Changes to an antibody Fv against a bacterial dodecin domain protein

An arginine stood out from the helix at the centre of the site, a long, charged side chain beside a patch of alanines and valines. The helix belonged to the target, a bacterial dodecin domain-containing protein, and neighbouring strands and loops completed the surface. Every structure and binding outcome here was computed rather than measured.

Target sequence: MVEKTIDLIGSSSTSIEDAVSLAVARAAVTISGIYHVELSDISAVVEDGLVSRWKVKIKATFPVKDRVHE

Starting Fv: VH: QVQLVQSGAEVKKPGASVKVSCKASGYTFTDYAINWMRQAPGQGLEWMGWIDPGSGDTTYADKFQGRVTFTLDTSISTAYMELSRLRSDDTAVYYCARELDENDPLIFEYWGQGTLVTVSS VL: DVVMTQSPLSLPVTLGQPASISCRSSQSAEAALGVKLLHWYLQKPGQSPQLLIYLGSNRASGVPDRFSGSGSGTDFTLKISRVEAEDVGVYYCMQIGPGSATFGQGTKLEIK

Backbone model:
């Protein structure tokens, strides 16, 4: 099996889980067959001592067929 | 505050084309995709596709492929939808919508007011 | 092609009572990590649609907590715990996927 990995950034003012969900959804609207997701970075923007935004970077892995699927 | 203001109602004959505009304000136009939907009288919503104002990339729903074209004028923060070879069943209210987030998972948070296009035989 | 089926198509409800709207898809709406690729919209009479619930269960900004979404796989439900007069309109589910978005046919909620 040949596989590819892409990096995506999710962002949410609500929660880390929401930021991850948005990133996964973004990947899924362009890519079929995602079978593995790795969270490679989690960070927060802080304003006036409070978290204003969560940012997550994910790596999504999916199978790639040869030229037939390009 | 985010606003999408669409052009006015249109009446067309079969075989003609129509171009609907969607002027955006209250946000950075090139950061968010614009989606187009339509709704025939008394019917449900139908997705037509989207355009990314940052890259110019487009995706058209299969049903409209070959008849619809999305374009932009970024200098006036305006998106356009042109539908050609009109038929009577293209009579509908056409909507533009902006996605929830820059990382667009096709979630439509802000909608224009709609543009009625009537195609009469 | 994804086919979305809503039930009921017409939903008369007594004020203050609960309401439940079902949405069934011909293809699973689940993505990695259990993410639900399904949203709910409300179109009030004479208005443009408005987002209610995204990704299965997340309420959009300003949506009251009497609205909740749930479900998995091909079956999803929108619930209103206590219907108010302002809830009248047509409710649509929508499934997203690669290069596509498909709406259900709509459920008209009205006060009886």
């Amino acid at each position: 099996m040949v596989e590819k990995t892409i990096d995506l950034i999710g962002s949410s003012s609500t929660s880390i889980e929401d930021a991850v969900s948005l990133a996964v959804a973004r990947a899924a609207v362009t890519i079929s067959g995602i079978y593995h997701v790795e969270l490679s970075d989690i960070s927060a923007v802080v304003e006036d001592g409070l978290v204003s935004r969560w940012k997550v970077k994910i790596k999504a892995t999916f199978p790639v067929k040869d030229r037939v699927h390009e | 505050q985010v606003q999408l203001v669409q052009s006015g109602a249109e009446v067309k004959k079969p075989g003609a084309s129509v171009k609907v505009s969607c002027k955006a304000s209250g946000y950075t136009f090139t950061d968010y995709a614009i989606n187009w939907m339509r709704q025939a009288p008394g019917q449900g919503l139908e997705w037509m596709g989207w355009i990314d104002p940052g890259s110019g990339d487009t995706t058209y729903a299969d049903k409209f492929q070959g008849r619809v074209t999305f374009t932009l004028d970024t200098s006036i923060s305006t998106a356009y939808m042109e539908l050609s070879r009109l038929r009577s069943d293209d009579t509908a209210v056409y909507y533009c919508a902006r996605e929830l987030d820059e990382n667009d998972p096709l979630i439509f948070e802000y909608w224009g007011q709609g543009t009625l296009v009537t195609v009469s035989s | 092609d994804v086919v979305m089926t809503q039930s009921p198509l017409s939903l008369p409800v007594t004020l203050g009572q609960p309401a439940s709207i079902s949405c069934r898809s011909s293809q699973s709406a689940e993505a990695a990590l259990g993410v639900k690729l399904l949203h709910w919209y409300l179109q009030k009479p004479g208005q443009s649609p408005q987002l209610l619930i995204y990704l299965g269960s997340n309420r959009a900004s300003g949506v009251p907590d009497r609205f909740s979404g749930s479900g998995s796989g091909t079956d999803f439900t929108l619930k209103i715990s206590r219907v108010e007069a302002e809830d009248v309109g047509v409710y649509y589910c929508m499934q997203i996927g690669p290069g596509s978005a498909t709406f259900g046919q709509g459920t008209k909620l009205e006060i009886k």

Numbering is sequential along each chain. Binder residues carry VH or VL, and unprefixed residues are the target's. In the starting model, VL Val35, VL Leu37 and VL Leu55 covered the helix from Ser21 to Ala28, while VL Tyr54 hydrogen-bonded to Asp18. CDR-H3 lay against Ala25, Val29 and the arginine, Arg26, and CDR-L3 also met Val29.

Round 1. As a result of VL L37Q, predicted affinity fell sharply. The CDR-L1 leucine had rested on Ala25 and Ala28, whereas the glutamine variant could not be placed reliably on the target. Alanine methyl groups offer an amide no hydrogen-bond partner, which probably made the exchange costly. The parent was kept.

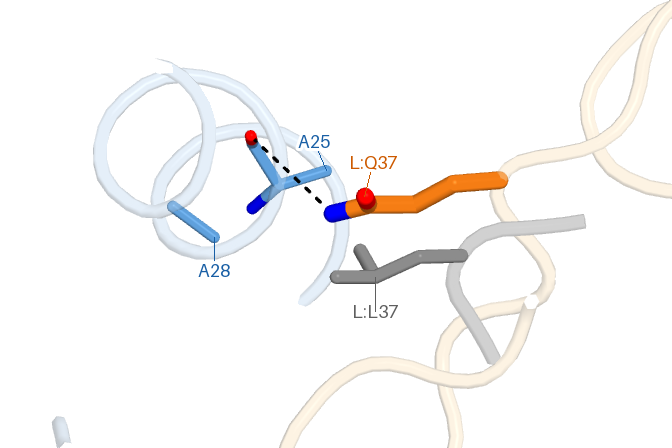
VL L37Q beside Ala25 and Ala28, with the old side chain gray, the new one orange and target residues blue. Each close-up shows one of several predicted models, with close polar atoms joined by dashes; the text counts only contacts that most of the models share.

Round 2. Under the VL L55E variant, the modelled interaction was strongly disfavoured. In the parent, this CDR-L2 leucine lay across Ser21, Leu22 and Ala25; with glutamate, no dependable binding arrangement emerged. The likely penalty was stripping water from a carboxylate to set it against a mostly nonpolar surface. The change was dropped.

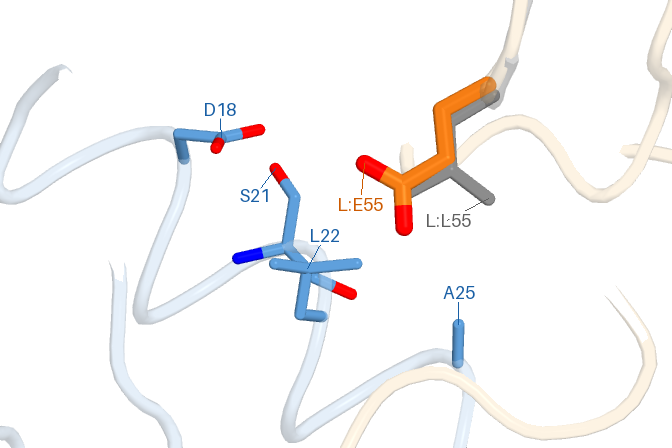
VL L55E laid onto the parent's pose, with Asp18, Ser21, Leu22 and Ala25.

Round 3. VH N103D: predicted binding held steady versus the parent. The CDR-H3 asparagine had hydrogen-bonded to the backbone of Ile9. Aspartate instead leaned on Arg26 and formed a salt bridge with it, while VH Pro105 gained contact with Val29. One polar interaction seemed to have paid for the other, and the parent stayed.

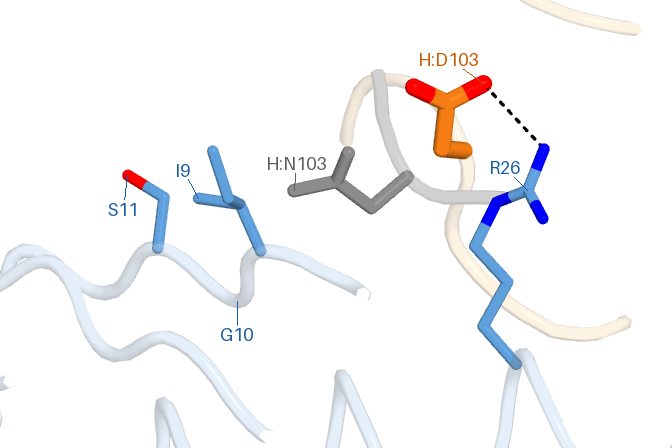
VH N103D with Ile9, Gly10, Ser11 and Arg26.

Round 4. Predicted affinity after VH P105A was greatly improved. Alanine sat on Ala25 and Arg26 as proline had, and the new contacts appeared elsewhere: VH Asn103 bonded to the Ser11 backbone and met Leu22, and VL Pro98 reached Ser32. Removing the proline ring may have let CDR-H3 settle more closely against the helix and strand. This variant became the parent.

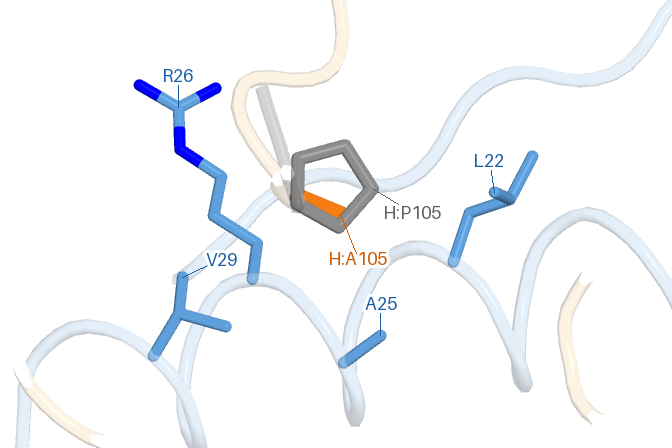
VH P105A among Leu22, Ala25, Arg26 and Val29.

Round 5. As a result of VL P98L, computed affinity decreased. The CDR-L3 proline had rested against Ser32, but leucine only grazed Val29. A new contact between VL Ala32 and Ile34 apparently did not make up for the loss in this parent, and proline was retained.

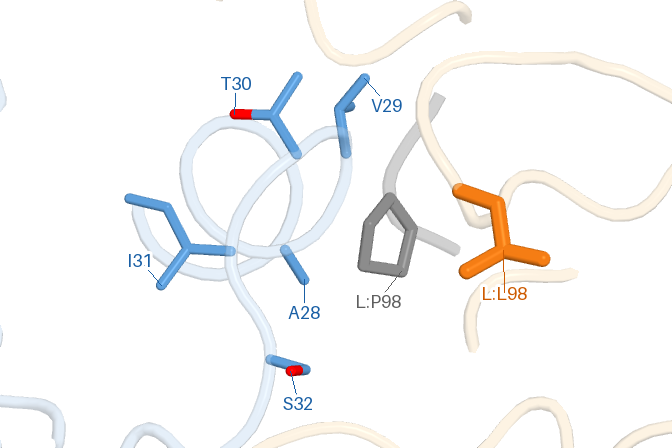
VL P98L alongside Ala28, Val29, Thr30, Ile31 and Ser32.

Round 6. With VL V35Y, interaction with the target was predicted to be heavily disfavoured. The CDR-L1 valine had fitted against Ser21 and Val24, and the tyrosine variant gave no trustworthy complex. A large aromatic ring was probably too much to accommodate so close to the helix. The parent stood.

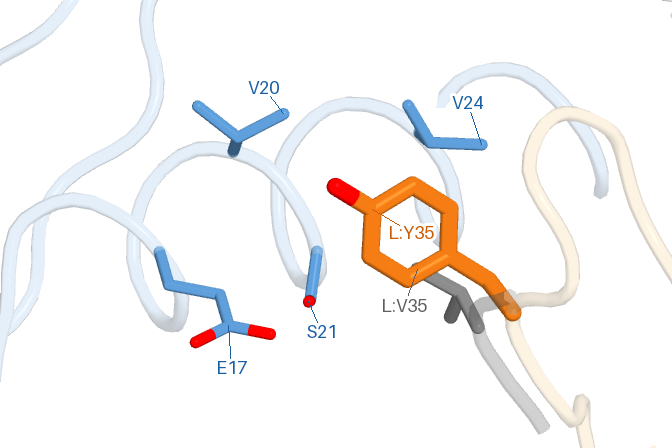
VL V35Y with Glu17, Val20, Ser21 and Val24.

Round 7. VH D104Q: modelled binding improved over the parent. Aspartate had only brushed Arg26 and Val29, and glutamine merely brushed Arg26. Nearby in CDR-H3, however, VH Glu102 now lay against Ser11, hydrogen-bonded to it and formed a salt bridge with Arg53, while VL Ile96 lost Val29. The benefit therefore looked indirect, perhaps a shift of the loop toward the target's strands. The change was carried forward with VH P105A.

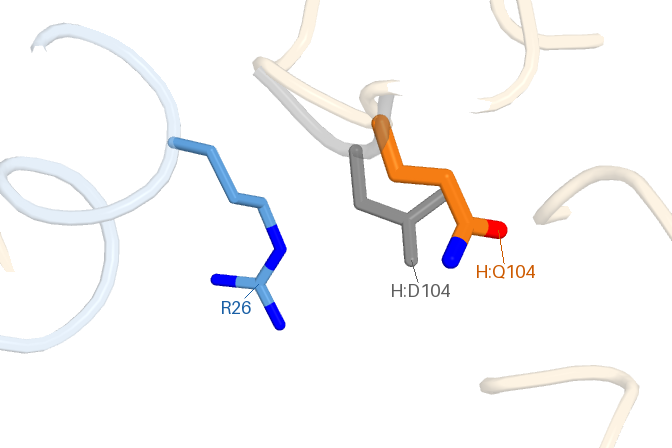
VH D104Q next to Arg26.

Round 8. Expected affinity after VL V35D was much reduced. Valine had covered Ser21 and Val24, but with aspartate the Fv found no convincing position. Aspartate is close to valine in size, so burial of its charge was the likelier problem. Together with round 6, this suggested a need for a side chain both compact and nonpolar. Valine stayed.

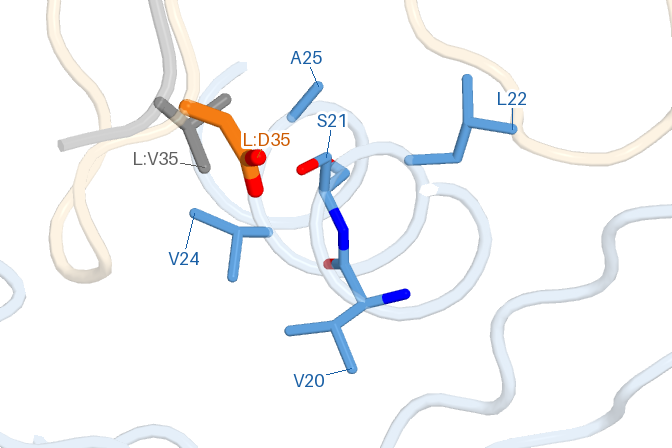
VL V35D superimposed on the parent's pose, with Val20, Ser21, Leu22, Val24 and Ala25.

Round 9. When VL P98L was made in the newer parent, predicted affinity held. Proline's contacts with Thr30, Ile31 and Ser32 gave way to a main-chain hydrogen bond with Val29. The VH Gln104 backbone also bonded to Arg26, VH Ala105 closed against that arginine, and VL Ala32 met Ile34. These additions may explain why a change that had cost something in round 5 was neutral here. It was not kept.

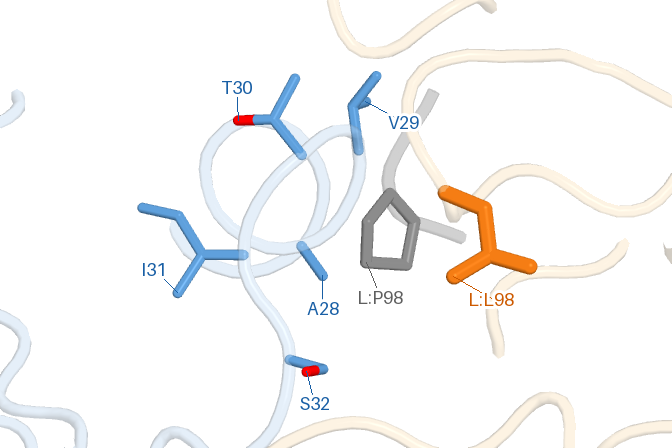
VL P98L with Ala28, Val29, Thr30, Ile31 and Ser32.

Round 10. Under VH N103D, also repeated in the newer parent, the computed interaction was disfavoured. Aspartate again paired with Arg26, this time at the expense of asparagine's bond to the Ser11 backbone and its contact with Leu22. VH Glu102 also lost Ser11 and Arg53, although VL Ala32 gained Val37 and VL Ile96 regained Val29. Asparagine seemed to support a wider network than in round 3, leaving more to lose, and it was retained.

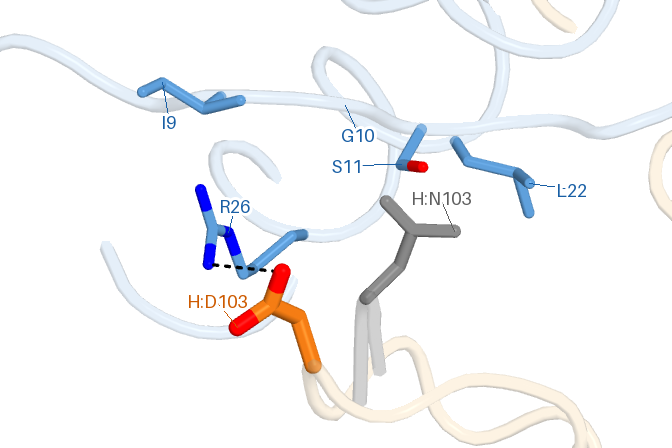
VH N103D with Ile9, Gly10, Ser11, Leu22 and Arg26.

Round 11. VL G97Y: predicted binding stayed level with the parent. Like glycine, tyrosine at this CDR-L3 position only skimmed Ala28 and Val29, so its ring apparently found little to cover. Contacts formed between VH Ala105 and Arg26, VL Ala32 and Ile34, and VL Ile96 and Val29, but brought no net benefit. The change was set aside.

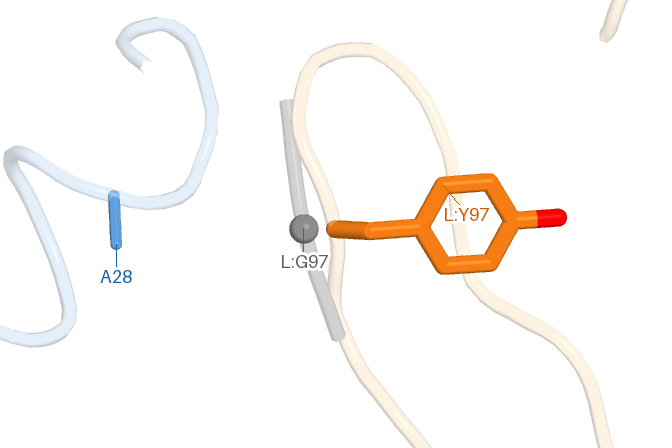
VL G97Y near Ala28.

Round 12. Modelled affinity after VH L106Q was essentially unchanged. Leucine and glutamine both rested on Val29 from CDR-H3. Glutamine's methylene groups could plausibly supply that contact while its amide stayed in water, in contrast to the same substitution at VL Leu37. The parent was kept.

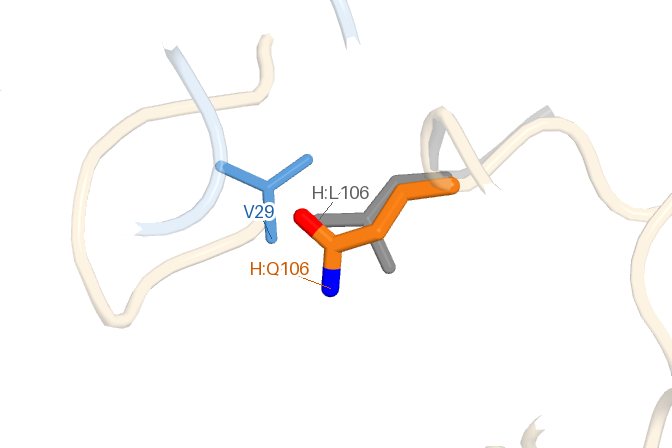
VH L106Q beside Val29.

Round 13. Following VL G97E, computed affinity held. Glutamate made the same glancing contact with Ala28 and Val29 as glycine. Elsewhere, VH Asp101 formed a salt bridge with Arg53, VL Ala32 met Ile34 and VL Ile96 met Val29, without shifting the outcome. Having tolerated both a ring and a charge, the position appeared to have room to spare. Glycine remained.

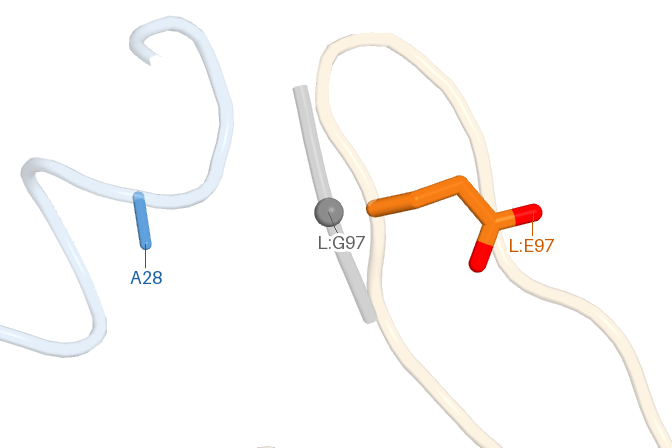
VL G97E near Ala28.

Round 14. Under the VL Y54R variant, the predicted interaction was favoured. This framework tyrosine had bonded to Asp18 at the start, but in the parent it lay against Leu22. Arginine formed a salt bridge with Asp18, and that charge pairing at the edge of the site was the likeliest source of the gain. VH Ala105 also picked up Arg26 and VL Ala32 picked up Ile34, while VL Leu55 lost Ala25. The variant became the parent.

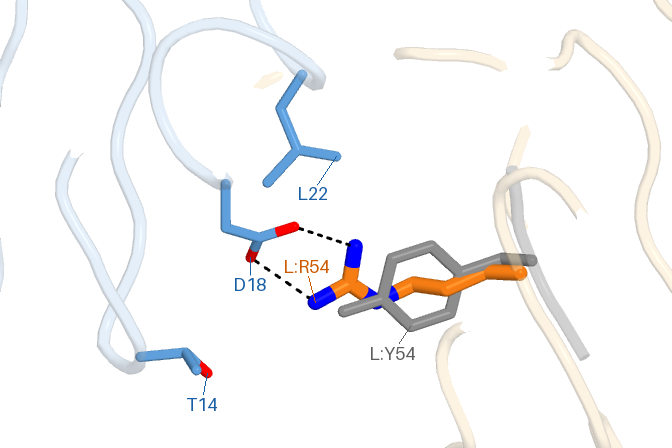
VL Y54R with Thr14, Asp18 and Leu22.

Round 15. VH A105I: modelled binding deteriorated severely versus the parent. Alanine had touched both Ala25 and Arg26; isoleucine kept only Arg26. VH Glu102 and VH Asn103 lost their hydrogen bonds to Ser11, and the asparagine moved from Leu22 to Arg26. A new bond from VL Asn58 to Asp18 did not compensate. The branched side chain probably wedged CDR-H3 out of place, consistent with alanine also outperforming the larger proline. Alanine stayed.

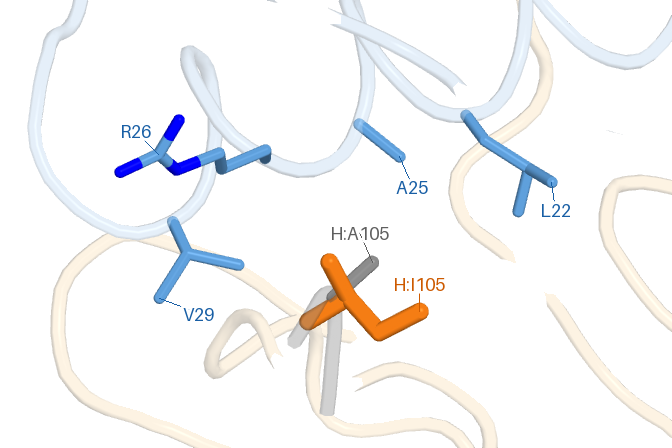
VH A105I among Leu22, Ala25, Arg26 and Val29.

Round 16. Predicted affinity after VH E109Q was about the same. Neither glutamate nor glutamine at the base of CDR-H3 made lasting contact with the target, so removing the charge presumably had little to act on. The change was not carried forward.

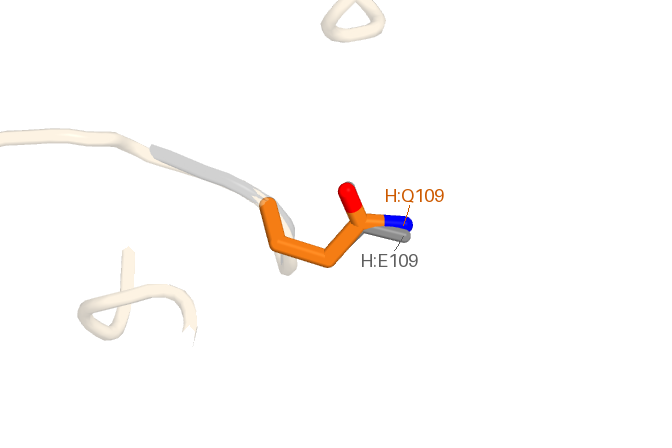
VH E109Q, with no target residue close enough to be drawn.

Round 17. With VL P98D, expected affinity held. Proline had lain against Thr30 and Ser32, whereas aspartate scarcely reached Val29. Meanwhile the VH Gln104 backbone bonded to Arg26, VL Val35 gained Ala25 and VL Ile96 gained Val29. As in round 9, contacts elsewhere may have offset those that proline had supplied. The parent was retained.

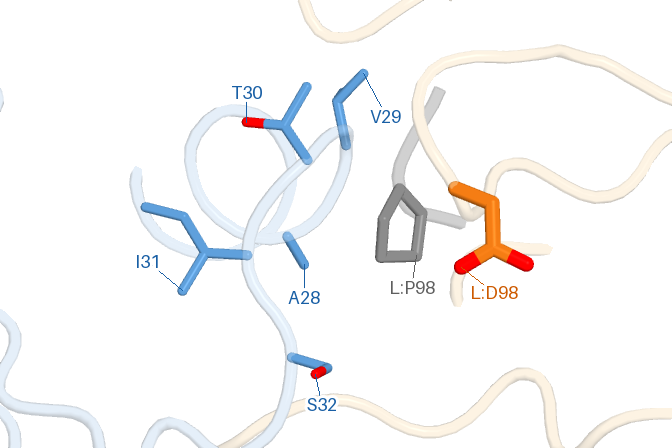
VL P98D alongside Ala28, Val29, Thr30, Ile31 and Ser32.

The best design was the parent established in round 14, carrying VH P105A/D104Q and VL Y54R. It was predicted to bind far better than the starting Fv, and its interface was modelled with confidence.

Final Fv: VH: QVQLVQSGAEVKKPGASVKVSCKASGYTFTDYAINWMRQAPGQGLEWMGWIDPGSGDTTYADKFQGRVTFTLDTSISTAYMELSRLRSDDTAVYYCARELDENQALIFEYWGQGTLVTVSS VL: DVVMTQSPLSLPVTLGQPASISCRSSQSAEAALGVKLLHWYLQKPGQSPQLLIRLGSNRASGVPDRFSGSGSGTDFTLKISRVEAEDVGVYYCMQIGPGSATFGQGTKLEIK

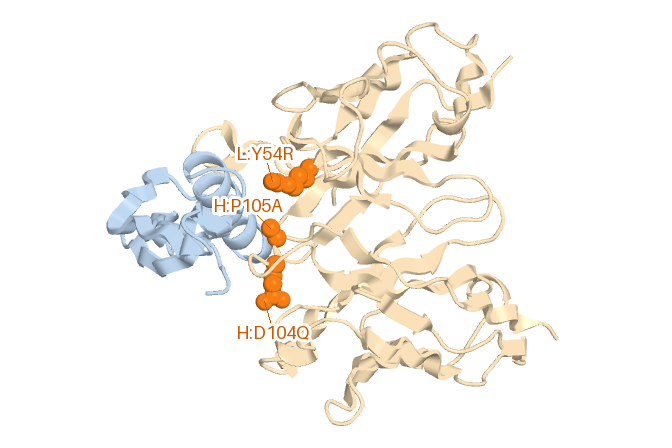
The whole final complex, with the target pale blue, the binder pale orange and side chains that differ from the start as orange spheres.

Against this target, the predictions favoured an aliphatic cover for the helix: VL Val35 on Ser21 and Val24, VL Leu37 on Ala25 and Ala28, and VL Leu55 on Ser21 and Leu22. Beside it, VL Ala32 and VL Leu33 met Ile34 and Val37, and VL Gly99 made a main-chain hydrogen bond with Val29, though these positions were never varied.

Around that centre, the models favoured matched polar groups. Arginine at VL 54 paired with Asp18. In CDR-H3, a small residue at VH 105 and glutamine rather than aspartate at VH 104 appeared to help the loop reach the strands, where VH Glu102 and VH Asn103 bonded to Ser11 and VH Asp101 paired with Arg53 in the final design. VL 97, VH 106 and VH 109 tolerated the changes tried without benefit, and no replacement bettered proline at VL 98.

The changes to avoid, by these predictions, were polar or charged side chains in the aliphatic cover, added bulk at VL 35 or VH 105, and trading the Ser11 bond of VH Asn103 for a salt bridge with Arg26.